Q: The target is a protein tyrosine/serine phosphatase from Leptotrichiaceae, with this sequence: MKKTILLLLLALSCYIYSSETALLISKEKNMYKIDGGVYRSQQLESEDLSIINELGIKTIINLRFFNRDKDKKIFKETDLILINNPLKTWNITPKEVAQILYDIEKSKENGAVLFHCYHGSDRTGLISGMYRIIYQDYEIDEALLELVQGSYGFHKIWSNIPKMFNENTVTEIKNEIFNLKNQKLKILD

The starting minibinder has this sequence: MTEAKRRFIARVYDRVRREHRDAGPDQEDDLHIIVAREALATGLVTFADVFEFFDELYAGYDQ

Predicted complex (target, then binder):
Amino acid sequence: MKKTILLLLLALSCYIYSSETALLISKEKNMYKIDGGVYRSQQLESEDLSIINELGIKTIINLRFFNRDKDKKIFKETDLILINNPLKTWNITPKEVAQILYDIEKSKENGAVLFHCYHGSDRTGLISGMYRIIYQDYEIDEALLELVQGSYGFHKIWSNIPKMFNENTVTEIKNEIFNLKNQKLKILD
Amino acid sequence: MTEAKRRFIARVYDRVRREHRDAGPDQEDDLHIIVAREALATGLVTFADVFEFFDELYAGYDQ
Repeated sequence: MKKTILLLLLALSCYIYSSETALLISKEKNMYKIDGGVYRSQQLESEDLSIINELGIKTIINLRFFNRDKDKKIFKETDLILINNPLKTWNITPKEVAQILYDIEKSKENGAVLFHCYHGSDRTGLISGMYRIIYQDYEIDEALLELVQGSYGFHKIWSNIPKMFNENTVTEIKNEIFNLKNQKLKILD
Repeated sequence: MTEAKRRFIARVYDRVRREHRDAGPDQEDDLHIIVAREALATGLVTFADVFEFFDELYAGYDQ
């Protein structure tokens, strides 16, 4: 009986962790599928348009604080929706994270969504980790493990990012997403 | 952070930029990783000092 309960807990843990390991799409572009219609990568270039179209990506969210207009220059002759939510890697707020997650959720209404920074590792890894927790019911420590020990290339020098993986920060992000969905100060029909 | 720490980090930053002057504008994130790593390795400054330096350096960038 105790062994059966342990095996069930291990199987449940494996099920959860199998969902946390992103499906590799392109190693060269650090591109992974993290959910139905949700992708993460490094900075893309014009040659990537074919795979963008193949995956049904209709929205690209650029997290870069520098080179904010790069996607708009690369993909200006396309019908892609191009959003810039710039993050300073050394100083990221829960409100900024909430806005990006909200934009991902809204953008899925138009087709698949890809979000990226320069390497696809640090800012992108933060957003992916919070997406796991909030939309996929991952435990905080499991999402943190994926961020730091995953094959995405997280740079540990950014000590501020792992520190955001705590209950208070996650609750603040959830509250900010709730506010954005309901527009508490500006309720619209 | 003290002015001495600010000048120290600024000198690391200036040196790293000179050593990587052929880096394109896309590689700004790589330069910041190098600067942070080198400044912190000395033990003379903290993460908070380095992050404050970056905030100050780019205060007008959002223009």

A: All structures and effects described here come from computation, and none from experiment.

Q: The first design makes the substitution Y58→I in the binder. Is its predicted effect on binding a gain, a loss or neutral?

A: Neutral. Y58, in helix 3, rests against the target's F66 and W90. Isoleucine keeps both and also reaches target F65 and K88, while binder D55 loses its hydrogen bond to target N91. An aliphatic group seems able to replace the ring here. The start remains the running best.

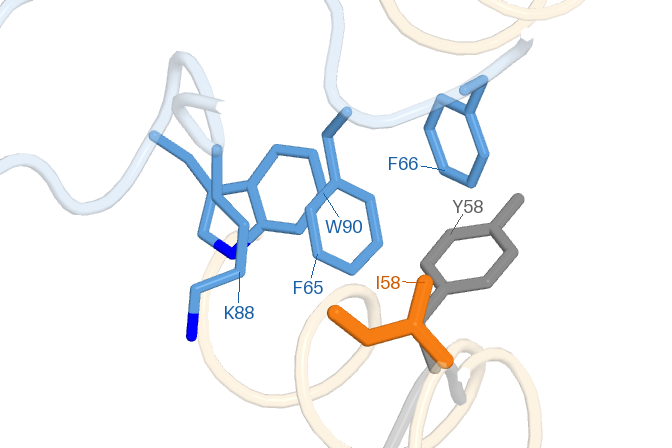
Y58→I beside target F65, F66, K88 and W90, with the old side chain in gray, the new one in orange and target residues in blue. Only one of the repeated predictions is pictured each time, with dashes for its possible hydrogen bonds; only those that persist from model to model count as bonds in the text.

Q: Does E28→M leave predicted binding unchanged?

A: No, predicted binding goes up, and this design becomes the running best. Either side chain at this helix 2 position lies against target F66, but methionine probably suits a phenyl ring better than a charged carboxylate does. Nearby, binder P25 trades its backbone hydrogen bond to target N67 for a packing contact.

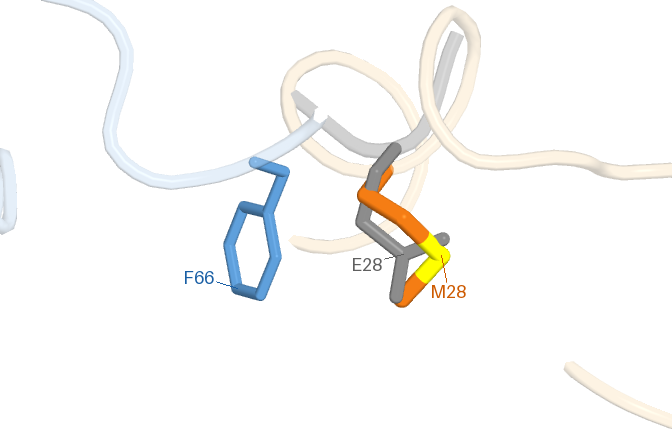
E28→M beside target F66.

Q: With M28 carried forward, would D29→L be a gain or a loss for modelled binding?

A: A large loss. D29, in helix 2, forms a salt bridge with target R123. Leucine is similar in size but cannot pair with that charge, which is the likely cause. The variant cannot be placed reliably on the target, so its contacts are unknown, and D29 stays.

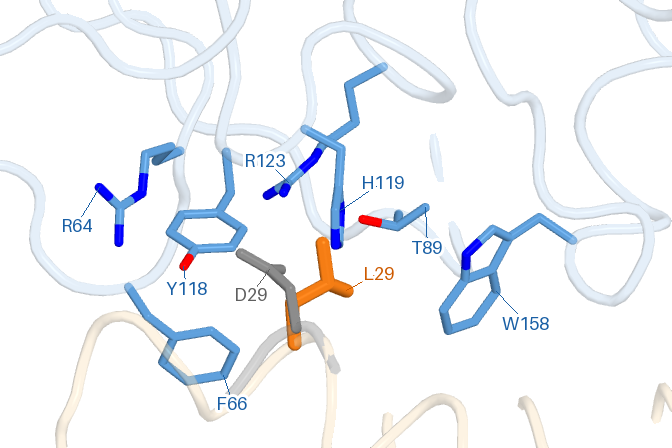
D29→L laid onto the earlier design's pose, among target residues including R64, Y118, H119 and R123.

Q: Would the Q63→Y variant be expected to outcompete the running best for the target?

A: Plausibly not; they look evenly matched. The binder's terminal residue exchanges a backbone hydrogen bond to target R68 for tyrosine packing against the same arginine. One contact may simply offset the other.

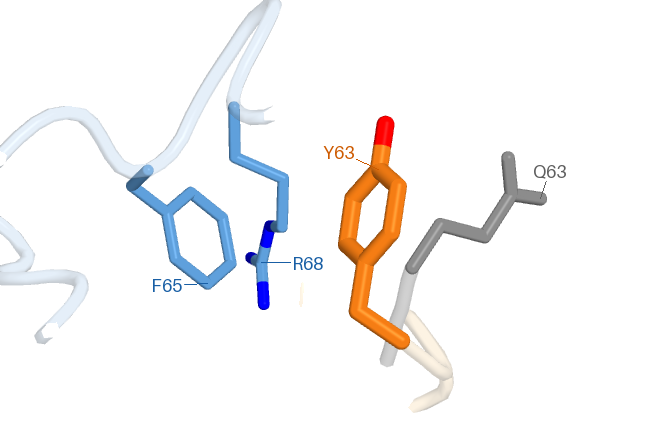
Q63→Y with target F65 and R68.

Q: Tell me whether P25→I improves the predicted affinity.

A: No, it holds steady. P25, in helix 2, touches target N67, and isoleucine extends that contact to target F66. The extra nonpolar contact brings no evident advantage, so proline stays.

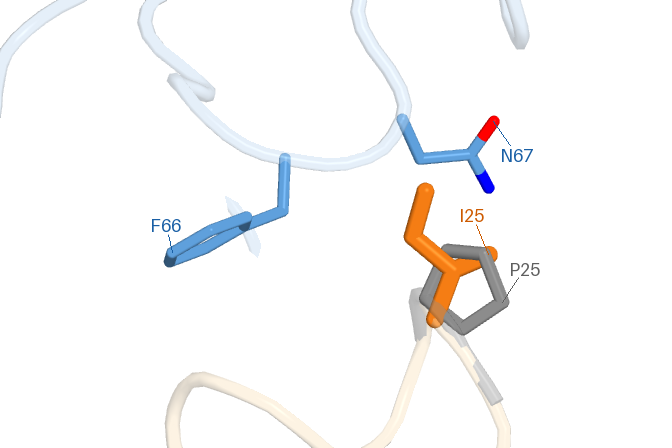
P25→I with target F66 and N67.

Q: How would you label I33→R for computed binding: gain, loss or neutral?

A: Neutral. I33, in helix 2, sits against target H155, I157 and W158, and arginine meets the same residues, although binder R37 loses touch with target I157. The methylene stretch of arginine may stand in for isoleucine's nonpolar surface.

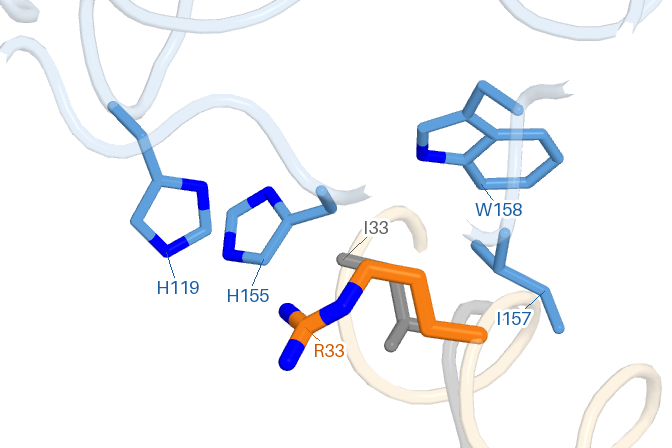
I33→R with target H119, H155, I157 and W158.

Q: Is modelled binding the same after F54→G?

A: No, it falls sharply. F54, in helix 3, lies against target W90 and W158, whereas glycine only grazes W90. Binder I33, A36 and F47 also lose target I157. New contacts, from binder F47 to target W158 and N160 and from binder F51 to target N91, do not compensate. Removing the side chain probably leaves the tryptophans poorly covered, and glycine may also loosen the helix. F54 is retained.

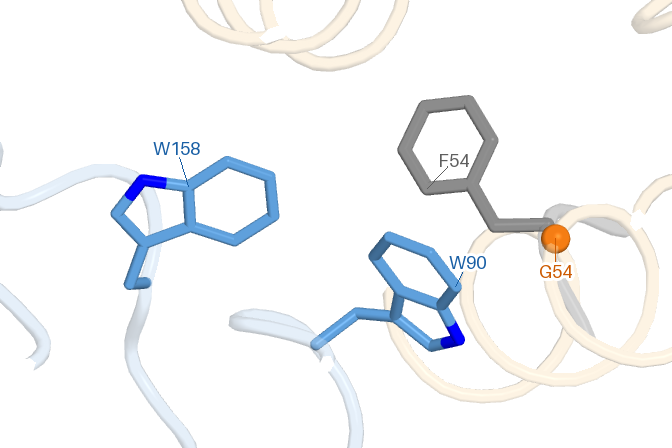
F54→G with target W90 and W158.

Q: Would I33→Q be a predicted gain or loss for binding?

A: Neither one. Glutamine preserves the contacts with target H155, I157 and W158, and binder P25 picks up target F66. Together with the arginine design, this suggests that position 33 accepts polar side chains long enough to lie along this patch.

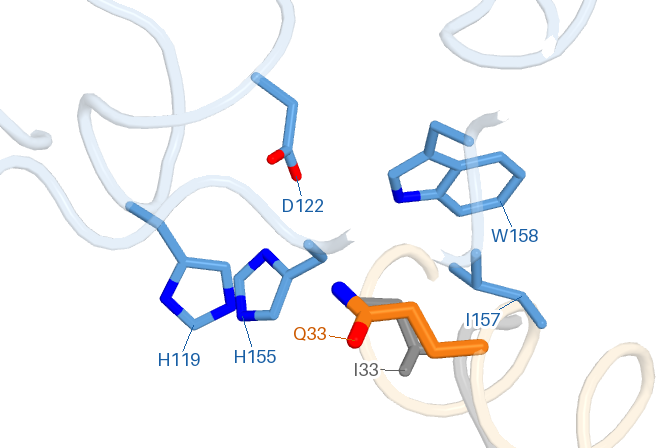
I33→Q among target residues including H155, I157 and W158.

Q: In the predictions, would D49→E outcompete the running best?

A: Probably not; the two look level. Neither aspartate nor glutamate at this helix 3 position makes a lasting contact with the target, so lengthening the side chain while keeping its charge presumably changes little at the interface.

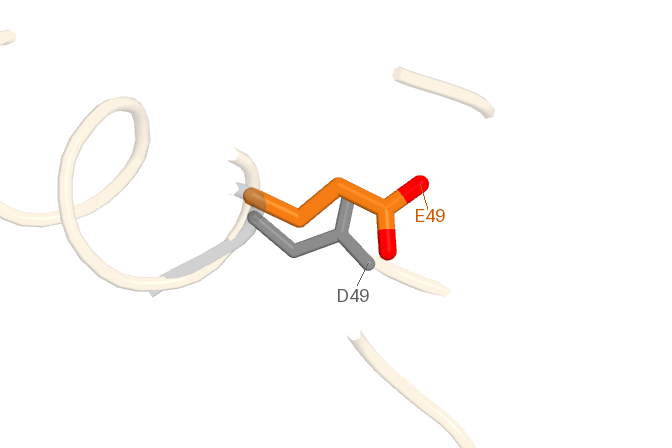
D49→E, with no target residue near enough to be drawn.

Q: Does D55→N improve the expected affinity?

A: No, it is steady. D55, in helix 3, hydrogen-bonds to target W90 and N91. Asparagine keeps those bonds and also packs against N91, which suggests that this position can do its job without a negative charge.

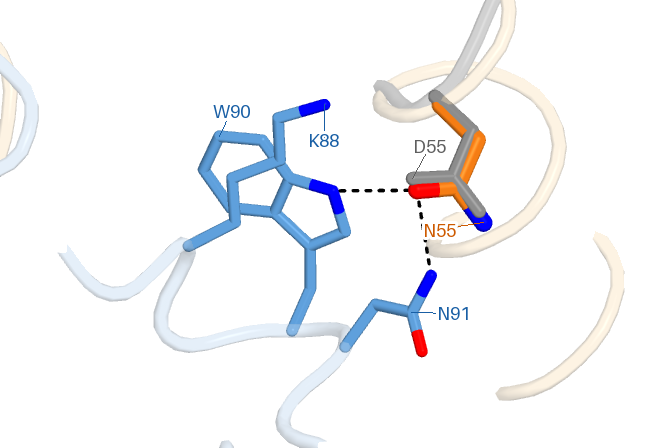
D55→N with target K88, W90 and N91.

Q: Label Q63→K as a gain, a loss or neutral for predicted binding.

A: Neutral. The backbone hydrogen bond to target R68 disappears, and lysine finds no stable partner. Since tyrosine also makes no difference here, the binder's last residue appears to contribute little.

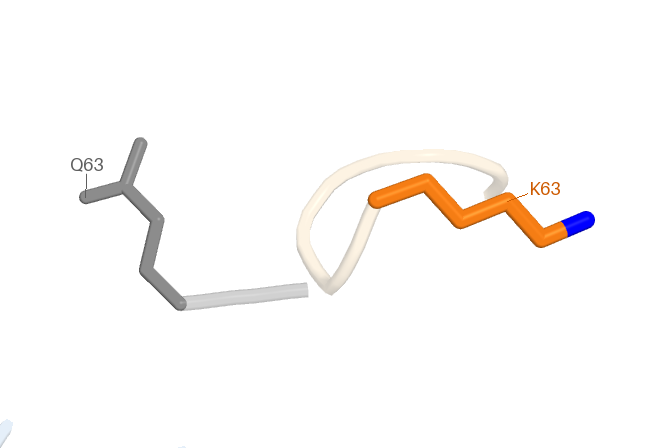
Q63→K with the old binder laid onto the new pose and no target residue close enough to draw.

Q: Does F54→L leave computed binding unchanged?

A: Yes, essentially unchanged. Leucine still contacts target W90 and W158, and binder D55 gains a salt bridge to target K88. Set beside the glycine design, this implies that position 54 needs hydrophobic bulk, though not necessarily an aromatic ring.

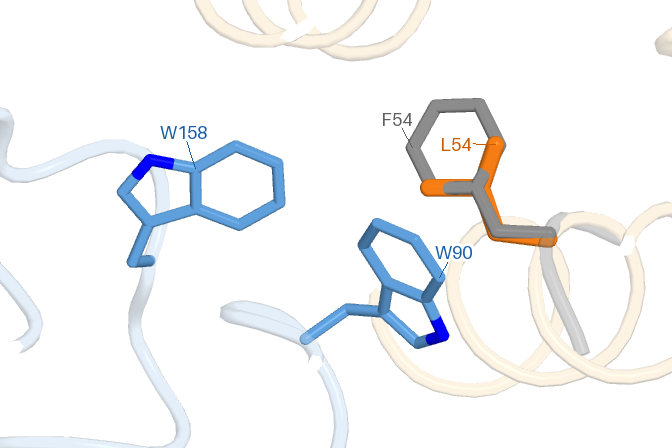
F54→L with target W90 and W158.

Q: Is F47→Q modelled as a gain or a loss for binding?

A: Neither. F47, in helix 3, leans on target I157 and S159. Glutamine instead hydrogen-bonds to the backbone of that isoleucine and to the serine, so polar bonds apparently make up for the lost packing. The running best still carries only E28→M.

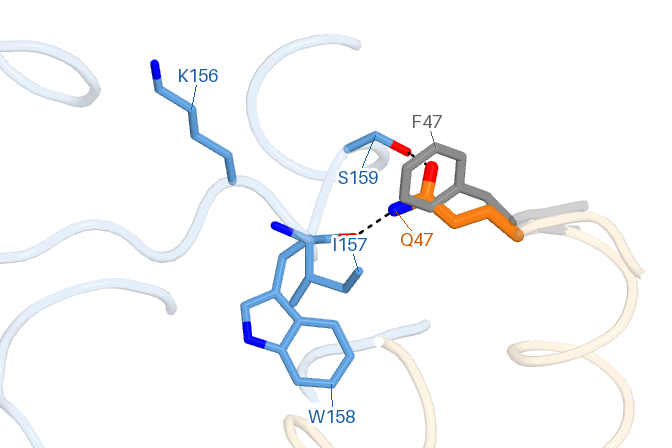
F47→Q with target K156, I157, W158 and S159.

Q: Would the F51→A variant be predicted to outcompete the running best?

A: Yes, plausibly it would, and it becomes the running best. F51, in helix 3, contacts target W90, W158 and N160, while alanine keeps only W90. Binder F47 now meets those same residues, leaving target I157 and S159, and binder A36 also loses I157.

The smaller side chain may give F47 room to settle against the tryptophans. A partly similar shift of F47 accompanies the loss with F54→G, however, so any benefit may depend on keeping bulk at position 54.

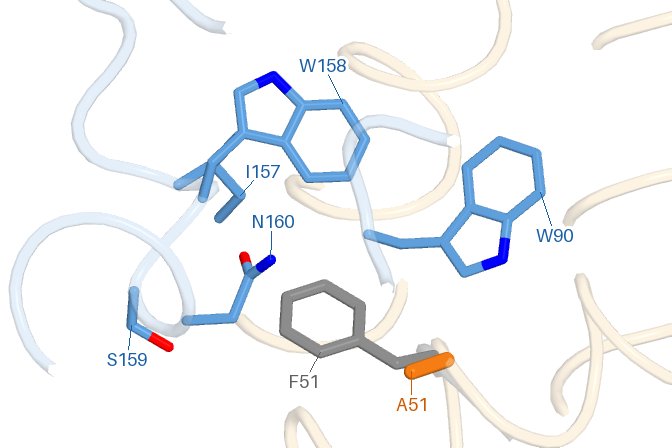
F51→A with target W90, I157, W158, S159 and N160.

Q: With M28 and A51 in place, tell me whether D26→N improves the predicted affinity.

A: No, it drops. D26, in helix 2, forms salt bridges with target R64 and K70, hydrogen-bonds to target N67 and touches target Y118. Asparagine keeps Y118, but offers R64 and K70 only hydrogen bonds and gives up N67, as does binder P25. With the shape nearly the same, the missing negative charge is the likely cause. D26 stays.

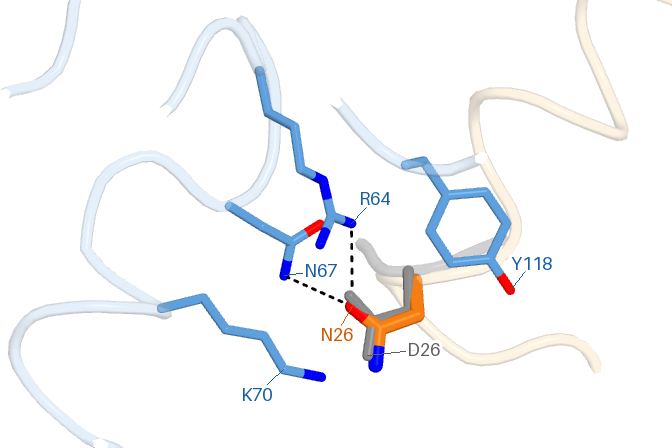
D26→N with target R64, N67, K70 and Y118.

Q: Does Y61→Q count as a gain, a loss or neutral in modelled binding?

A: Neutral. Y61, in the binder's terminal loop, covers target F65 and F66. Glutamine keeps F65, lets go of F66 and adds a backbone hydrogen bond to target R68. Binder D62 gains a salt bridge to target K88, while binder H32 loses target W158. These changes may roughly cancel.

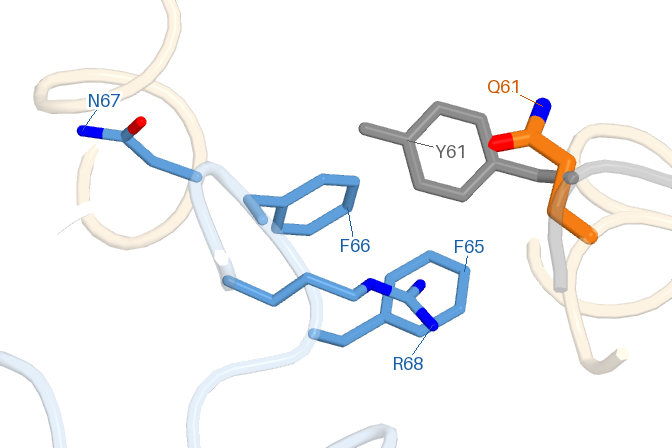
Y61→Q with target F65, F66, N67 and R68.

Q: Does Y61→E leave expected binding where it is?

A: Yes, about the same. Glutamate touches only target F65, and again binder D62 pairs with target K88 as binder H32 loses target W158. Both designs suggest that the ring at position 61 is dispensable, though neither is carried forward.

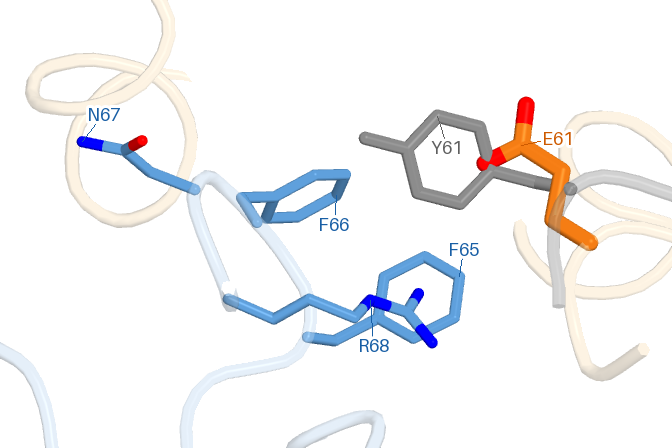
Y61→E with target F65, F66, N67 and R68.

Q: Would H32→L be a gain or a loss for predicted binding?

A: A gain, making this design the running best. H32, in helix 2, sits among target F66, W90 and W158, and leucine keeps only F66 and W90. The contacts alone do not explain the improvement. A fully nonpolar side chain may suit these aromatic surroundings better than histidine, whose polar ring is costly to bury.

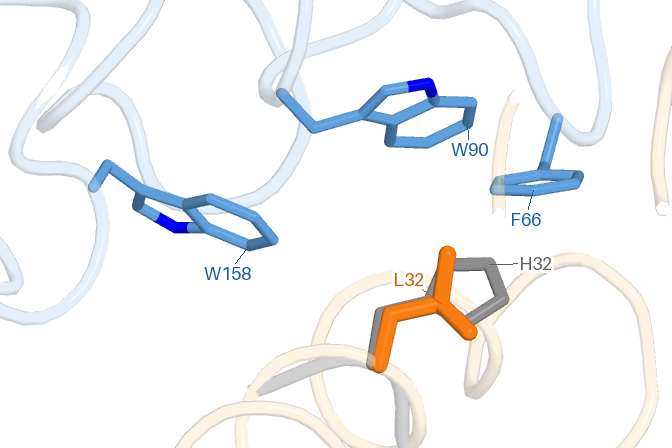
H32→L with target F66, W90 and W158.

Q: Which design is best overall?

A: The one carrying E28→M/H32→L/F51→A. Its predicted binding is far better than that of the start, and its interface is modelled with confidence.

Its sequence is: MTEAKRRFIARVYDRVRREHRDAGPDQMDDLLIIVAREALATGLVTFADVAEFFDELYAGYDQ

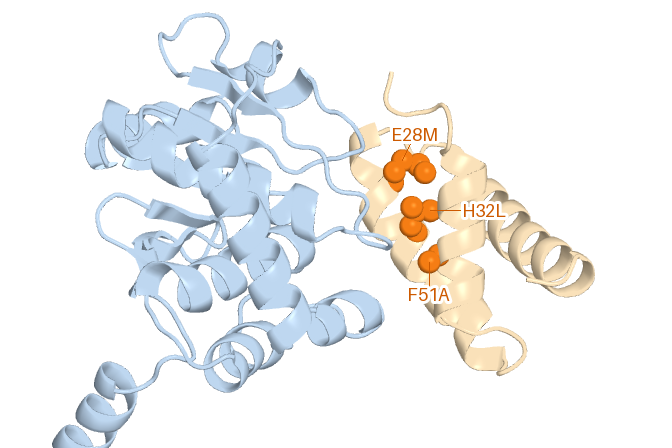
The whole final complex, with the target in pale blue, the binder in pale orange and the side chains of E28→M/H32→L/F51→A as orange spheres.

Q: What does this target want from a binder?

A: The predictions favor acidic side chains facing the target's basic residues, with binder D26 paired to target R64 and K70, and binder D29 to target R123. They also favor nonpolar cover for the target's aromatic loop residues: methionine at binder position 28 against F66, leucine at 32 against F66 and W90, and phenylalanine or leucine at 54 against W90 and W158. At position 51, alanine does better than phenylalanine, possibly because it leaves room for binder F47.

Binder positions 25, 33, 47, 49, 55, 58, 61 and 63 tolerate the substitutions tried, each made singly, without a clear predicted gain. The changes to avoid, by these predictions, are removing the carboxylate at 26 or 29 and stripping away the side chain at 54.